How does a small helical protein hold on to a surface that is greasy and charged at once? That was the problem posed by this site on Selenoprotein F from Rhabditida, where methionine and aromatic side chains lay beside lysine and several acids. Hydrophobic groups favor burial, while charges are costly to bury without a partner.

Target sequence: MDCRCSANKVEAEHKKYPLAHIEICECNLARFPQVQAFVKSDMVNQWGSHVKVRHVRGTLPTIKLKDVYGETQQTMNIEKWDTDTITEFLNAWIDY

Starting minibinder, 82 residues: PSEEERLRRRFFRIFENLEEEGYEEIFRIIERLRIVMRDEDLREEIEEIREDLRRTIRENPDLAYFEVLVIYRLLERERERR

A model of the two together, with the target as the first chain:
């Protein structure tokens, strides 16, 4: 019988990426305390070199999923995200 | 139960079994919740996510899951404050 993945298991049914950049600007980071807590703590280090923090002037907090060539394939605004959601997203979308 | 409570319960039920077809109903529930909910700050936060969610559902439903999850957590956090 065909293998039908559960619809509530999003991470199992989509392409995963080798790299994510978390783009932030120190100029506004304090306005987003969950994102600040994530990038300033050991939480961000869970994926090793597969997750990198990038400092981009004027940007709002963003995750960019990148392919092996470094080209951005997906972009997500994460201003309203808490640390648990960021962790769950990276676990689901990073090929680690 | 109030309309807000009925909409929240329906939201949770659909979210627990979310499929691609469920995103339209989730979106409509979120639109109605924005109208009936009393917390103005929460309403504004949900509205900002809702505008992006419409595009994300159409373009990339797998990513839309996480926007719905953010709304779910905002609603749960507001409830816990009470």
């Amino acid at each position: 019988m065909d293998c039908r993945c559960s619809a509530n298991k999003v991470e199992a049914e989509h392409k995963k990426y080798p790299l994510a950049h978390i783009e932030i600007c120190e100029c506004n980071l304090a306005r987003f305390p969950q994102v600040q807590a994530f990038v300033k703590s050991d939480m961000v280090n869970q994926w090793g070199s597969h997750v990198k923090v990038r400092h981009v002037r004027g940007t709002l907090p963003t995750i960019k999923l990148k392919d092996v060539y470094g080209e951005t394939q997906q972009t997500m605004n994460i201003e309203k995200w808490d640390t648990d959601t960021i962790t769950e997203f990276l676990n689901a979308w990073i090929d680690y | 139960p109030s309309e807000e409570e009925r909409l929240r319960r329906r939201f949770f039920r659909i979210f627990e079994n979310l499929e691609e077809e469920g995103y339209e109903e989730i979106f409509r529930i979120i639109e109605r919740l924005r109208i009936v909910m009393r917390d103005e700050d929460l309403r504004e936060e949900i509205e900002e996510i809702r505008e992006d969610l419409r595009r994300t559902i159409r373009e990339n439903p797998d990513l839309a899951y996480f926007e719905v999850l953010v709304i779910y957590r905002l609603l749960e956090r507001e409830r816990e404050r009470r």

The starting binder met the target mainly through helix 4, with further contacts from helix 3 and the loop between them. All structures and effects described here were computed, with each design judged at its predicted interface, and none was measured. Each mutant was built on the running best and compared with it.

The first mutant was I49Y+L63V. Binder I49, in helix 3, had rested against target K80, and binder L63, in helix 4, against target Q74, M76, F89 and W93. The prediction was for far weaker binding than the starting design, with no reliable bound arrangement. Valine may have been too short for the hydrophobic patch, or tyrosine too bulky beside the lysine, but the pair could not separate these explanations.

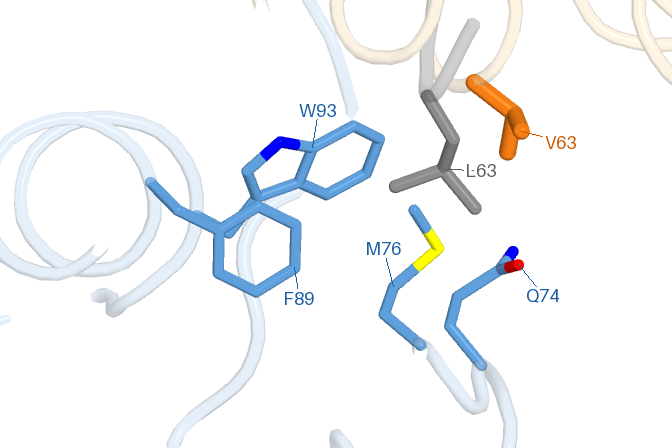
L63V beside target Q74, M76, F89 and W93, with the old side chain gray, the new one orange and target residues blue. The close-ups each come from a single predicted structure, whose polar contacts are dashed; the text follows the consensus of the predictions, so the two can differ.

L69P replaced a helix 4 leucine that only grazed target T85 and E88. Predicted binding was far worse than that of the running best, and the complex could not be modelled with confidence. So light a contact was unlikely to explain the loss. Proline lacks the backbone NH needed for helical hydrogen bonding, and probably distorted the main binding helix.

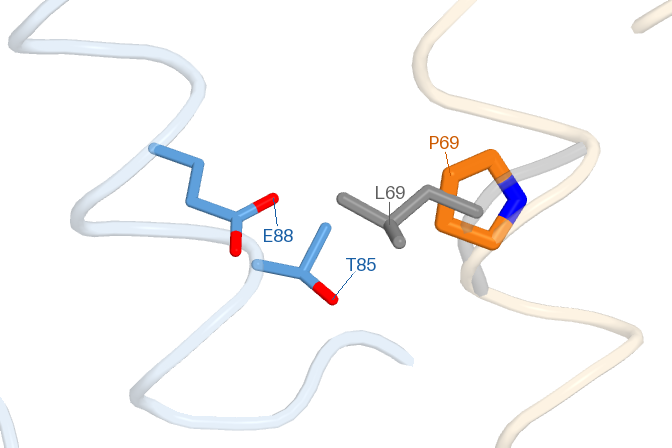
L69P with target T85 and E88.

V70A trimmed a helix 4 valine that lay against target K80 and W81. With it in place, the modelled binder outbound the running best and took its place. Alanine kept only the W81 contact, but binder L69 now settled against target T85, and binder R73 reached target D82 and D84. The smaller, helix-friendly residue may have let the whole helix sit closer.

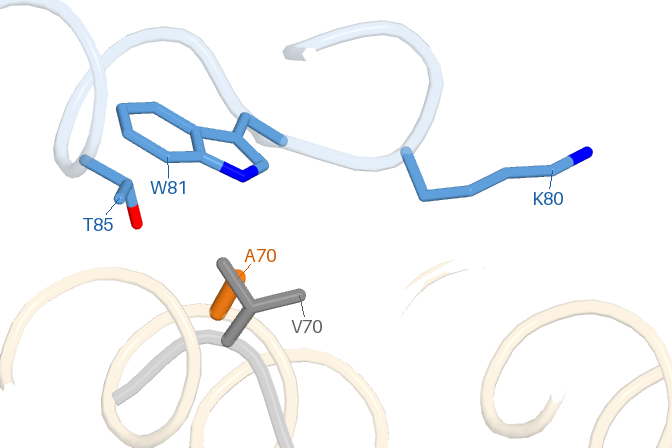
V70A with target K80, W81 and T85.

E45D shortened a helix 3 glutamate that touched target K80. It was predicted to be highly beneficial for binding, and was carried forward along with V70A. Aspartate kept the contact and added a salt bridge to that lysine. Since the charge was unchanged, the gain probably came from geometry, with the shorter side chain holding its carboxylate where the lysine could meet it.

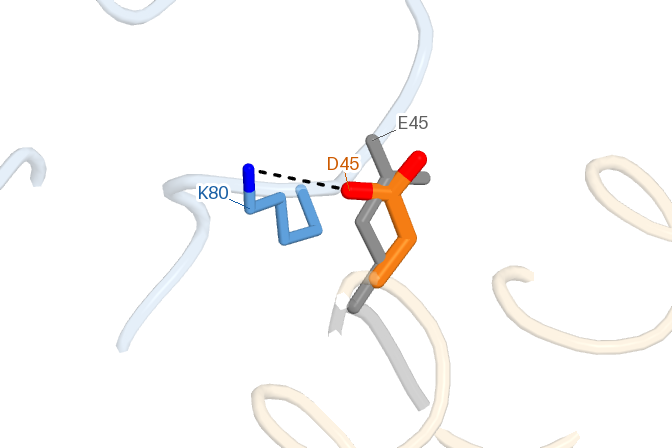
E45D with target K80.

L69H put a polar ring in place of the leucine now resting on target T85. This mutant was expected to bind about as tightly as the running best, and was not kept. Histidine maintained the packing and hydrogen-bonded to T85. Meanwhile binder R73 gave up its hydrogen bond to that threonine and switched its salt bridge from target E88 to D84. It looked like an even exchange of polar contacts.

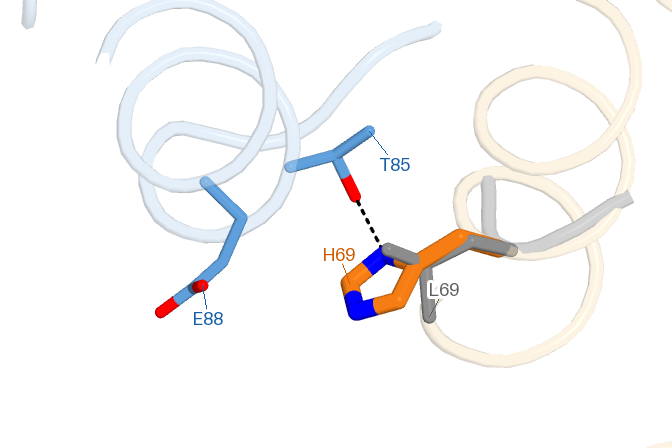
L69H with target T85 and E88.

F66L removed the helix 4 ring that nestled among target W81, E88, F89 and A92. Computed binding was far worse than that of the running best, and no trustworthy pose emerged. Leucine is hydrophobic too, so greasiness alone seemed insufficient. This aromatic-rich part of the target probably needed the breadth and flat face of a ring.

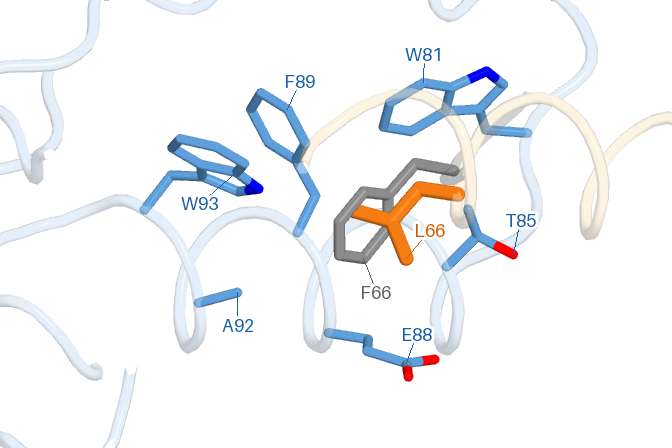
F66L with target W81, T85, E88, F89, A92 and W93.

N60Y changed the loop residue just before helix 4, which by then only brushed target Q74 and W93. The mutant appeared in the prediction to underperform the running best. Tyrosine did pack against Q74, so the contacts did not explain the decline. Asparagine often caps the start of a helix and tolerates unusual backbone angles, and either role might have been lost.

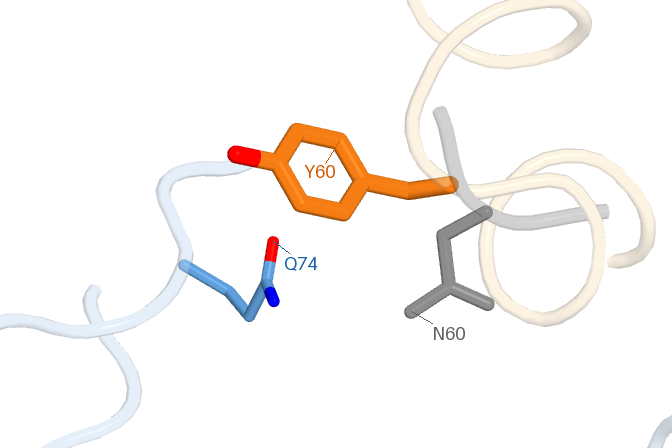
N60Y with target Q74, the old binder laid onto the new pose.

L69F offered a larger hydrophobe where leucine touched target T85. It was predicted to be detrimental to binding. The ring reached both T85 and E88 of the target. Binder R73 rearranged as it had with histidine, and binder R77 also lost its salt bridge to target D82. Unlike histidine, phenylalanine could offer no hydrogen bond in return, which may be why its bulk suited this polar edge less well.

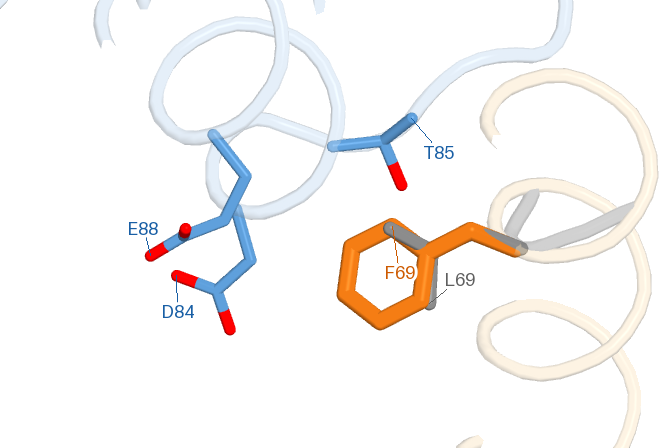
L69F with target D84, T85 and E88.

L63T altered the leucine that lay against target Q74, M76, F89 and W93. Taken alone, it gave far weaker predicted binding than the running best, without a dependable pose. Threonine is shorter, polar and branched close to the backbone, a poor fit for that patch. Valine has much the same shape, so L63V could have accounted for the earlier loss, although I49Y was never tested separately.

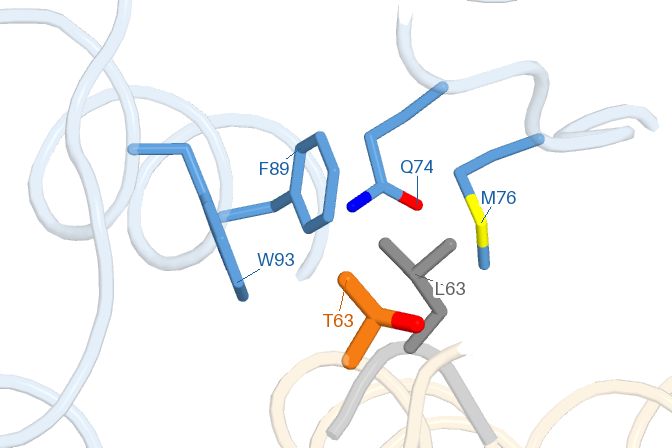
L63T with target Q74, M76, F89 and W93.

F12I+D62H combined a helix 1 position with no persistent target contact and a helix 4 aspartate touching target H14 and W93. Predicted binding was better than that of the running best, and both substitutions were kept. I12 remained out of contact, while H62 retained both neighbors and hydrogen-bonded to the backbone of target E13. A ring may have suited those neighbors better than a carboxylate, but neither substitution was isolated.

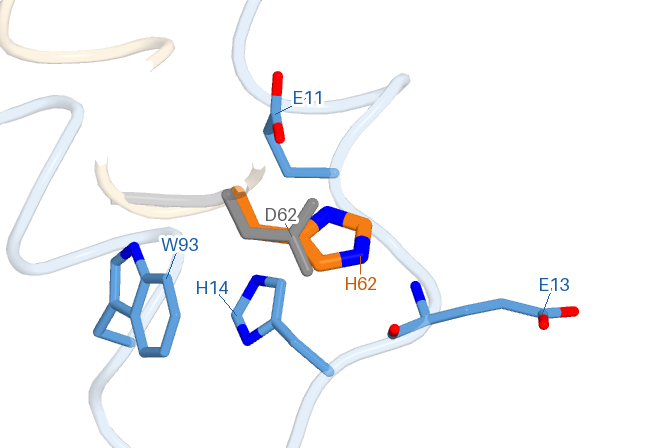
D62H with target E11, E13, H14 and W93.

R10E+P61I changed residues in helix 1 and at the start of helix 4, neither in regular contact with the target. The modelled binder outbound the running best, so this pair was carried forward too. The new residues made no lasting contact either. Elsewhere, binder R55 hydrogen-bonded to the backbone of target T75 and binder T56 met target M76, while the bond from binder H62 to target E13 and a salt bridge from binder R73 to target D82 disappeared. An indirect shift of helix 3 was plausible, though it could not be assigned to either substitution.

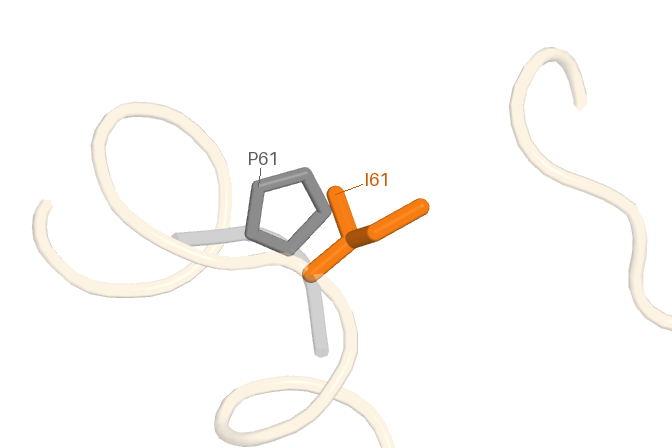
P61I, with no target residue close enough to be drawn.

F27L+T56S paired a helix 2 residue that had no stable target contact with the helix 3 threonine lying on target M76. The combination was predicted to be detrimental to binding. L27 stayed out of contact, serine let go of M76, and binder R55 lost its backbone bond, although binder H62 regained its bond to target E13. Losing threonine's methyl group may have mattered, but F27L could equally have disturbed the binder's own packing.

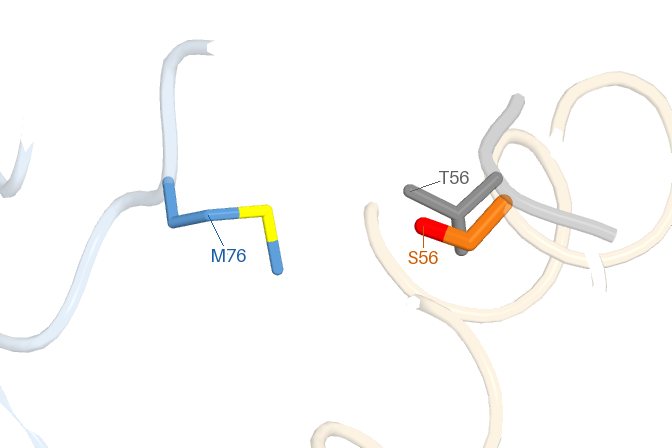
T56S with target M76.

R73G removed a well-connected helix 4 side chain, which touched target D82 and D84, hydrogen-bonded to T85 and formed a salt bridge with E88. The mutant was expected to bind about as tightly as the running best, which stayed unchanged. Glycine only skimmed D82, and the target contacts of binder R55 and T56 vanished. However, binder F66 gained target W93, binder L69 gained target E88, and binder R77 moved its packing from target D82 to Q34. Repacking may have compensated, and exposed salt bridges often contribute little because water competes for both partners.

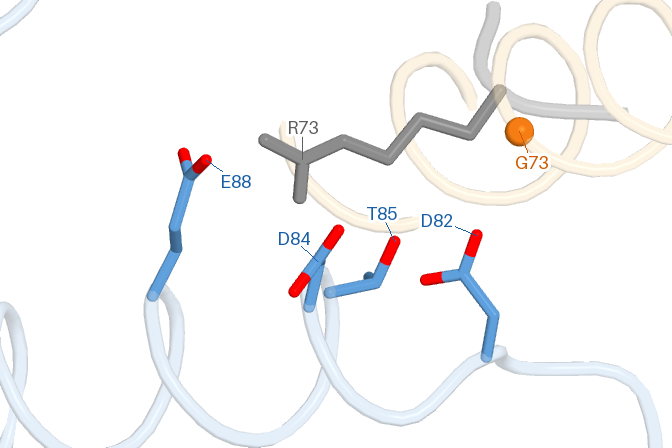
R73G with target D82, D84, T85 and E88.

R77Q neutralized a helix 4 arginine that lay against target D82 and formed a salt bridge with it. Computed binding was on par with that of the running best, and the substitution was not retained. Glutamine hydrogen-bonded to the same aspartate, suggesting that a neutral donor was enough here.

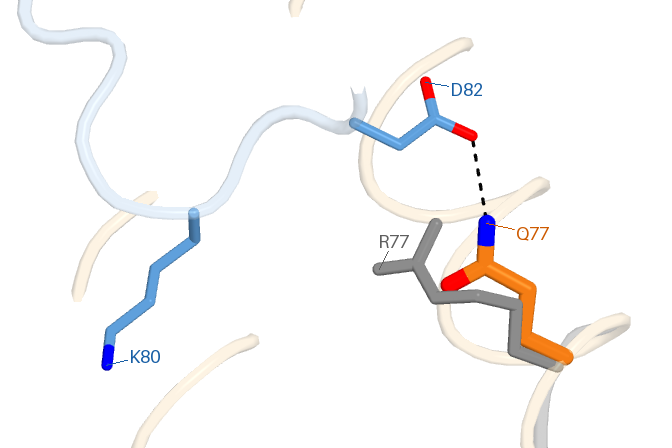
R77Q with target K80 and D82.

L18F+N60P changed two binder loop residues with only glancing contacts, L18 with target N8 and N60 with target Q74 and W93. In the prediction, the mutant fell far short of the running best and had no credible pose. Proline might have strained the turn into helix 4, consistent with the loss seen for N60Y, but this pair did not isolate it.

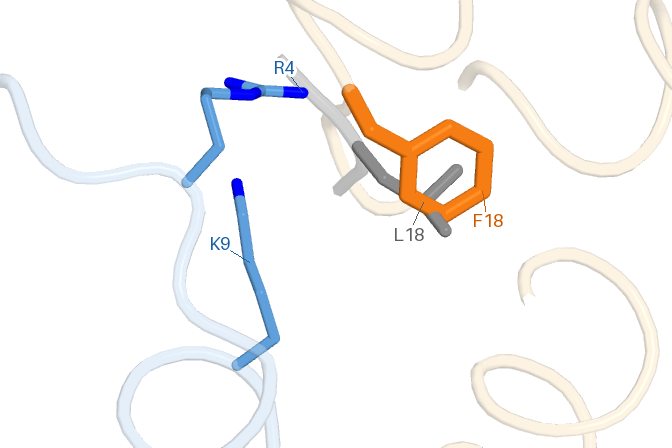
L18F with target R4 and K9.

F66Y added a hydroxyl to the ring seated among target W81, E88, F89 and A92. It was predicted to be neutral for binding and was not adopted. Tyrosine kept all those contacts and also reached target W93. Set beside F66L, this supported the idea that the aromatic ring was what mattered.

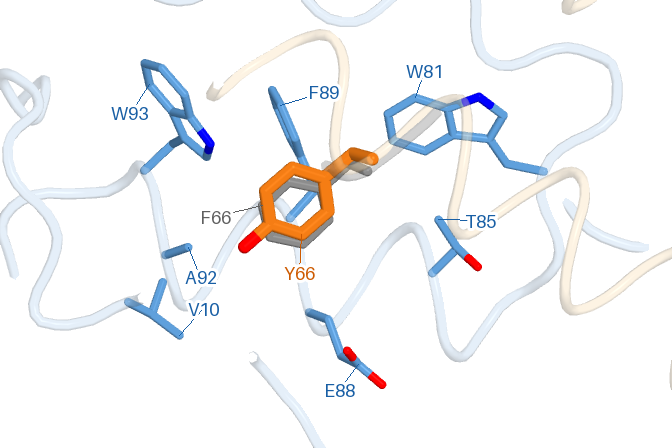
F66Y with target V10, W81, T85, E88, F89, A92 and W93.

L18F+E67Q involved the loop leucine that grazed target N8 and a helix 4 glutamate resting on target M76. Binding was expected to be weaker than that of the running best. F18 brushed target A7 and Q67 still lay on M76, but binder R55 and T56 lost their target contacts. Those had also vanished with R73G at no net cost, so the cause was unclear. A pose survived with L18F present, which pointed toward N60P in the earlier collapse.

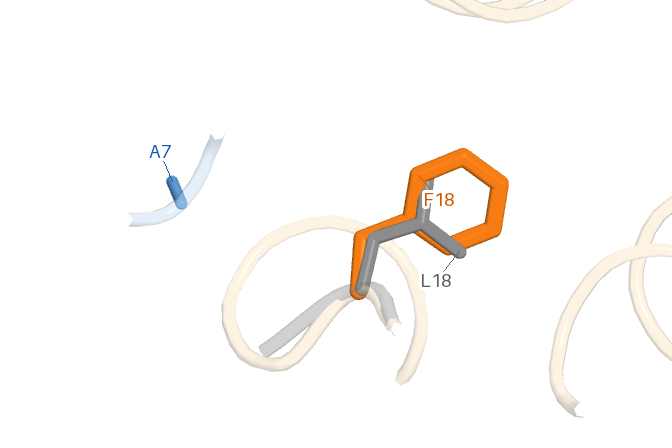
L18F with target A7.

The best design overall carried R10E+F12I+E45D+P61I+D62H+V70A. It had a confidently modelled interface and was predicted to bind far better than the starting design.

Final sequence: PSEEERLRREFIRIFENLEEEGYEEIFRIIERLRIVMRDEDLREDIEEIREDLRRTIRENIHLAYFEVLAIYRLLERERERR

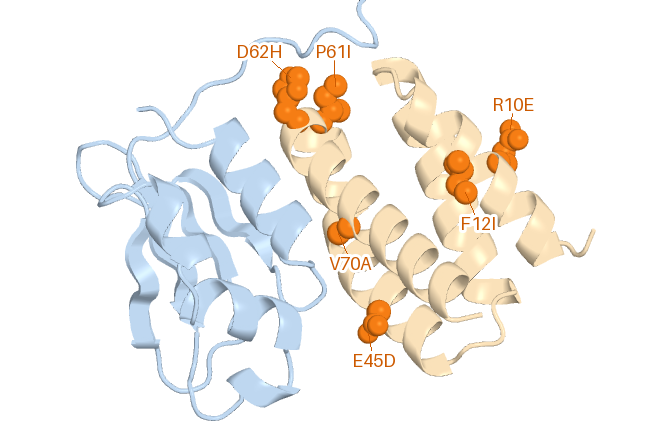
The whole final complex, with the target pale blue, the binder pale orange and side chains that differ from the start as orange spheres.

For this target, the predictions favored two anchors on an unbroken helix 4: leucine at binder position 63 against target M76, F89 and W93, and phenylalanine or tyrosine at 66 against target W81, F89 and A92. Around them, they favored a small alanine at 70 beside target W81 and a short acid at 45 to pair with target K80. Histidine at 62 and threonine at 56 belonged to the best design, but were only tested in paired substitutions.

The polar edge was more forgiving in the models, accepting leucine or histidine at binder position 69, arginine or glycine at 73, and arginine or glutamine at 77. The predictions argued against short, branched residues at 63, losing the ring at 66, proline or phenylalanine at 69, and replacing asparagine at 60 with tyrosine or, less certainly, proline.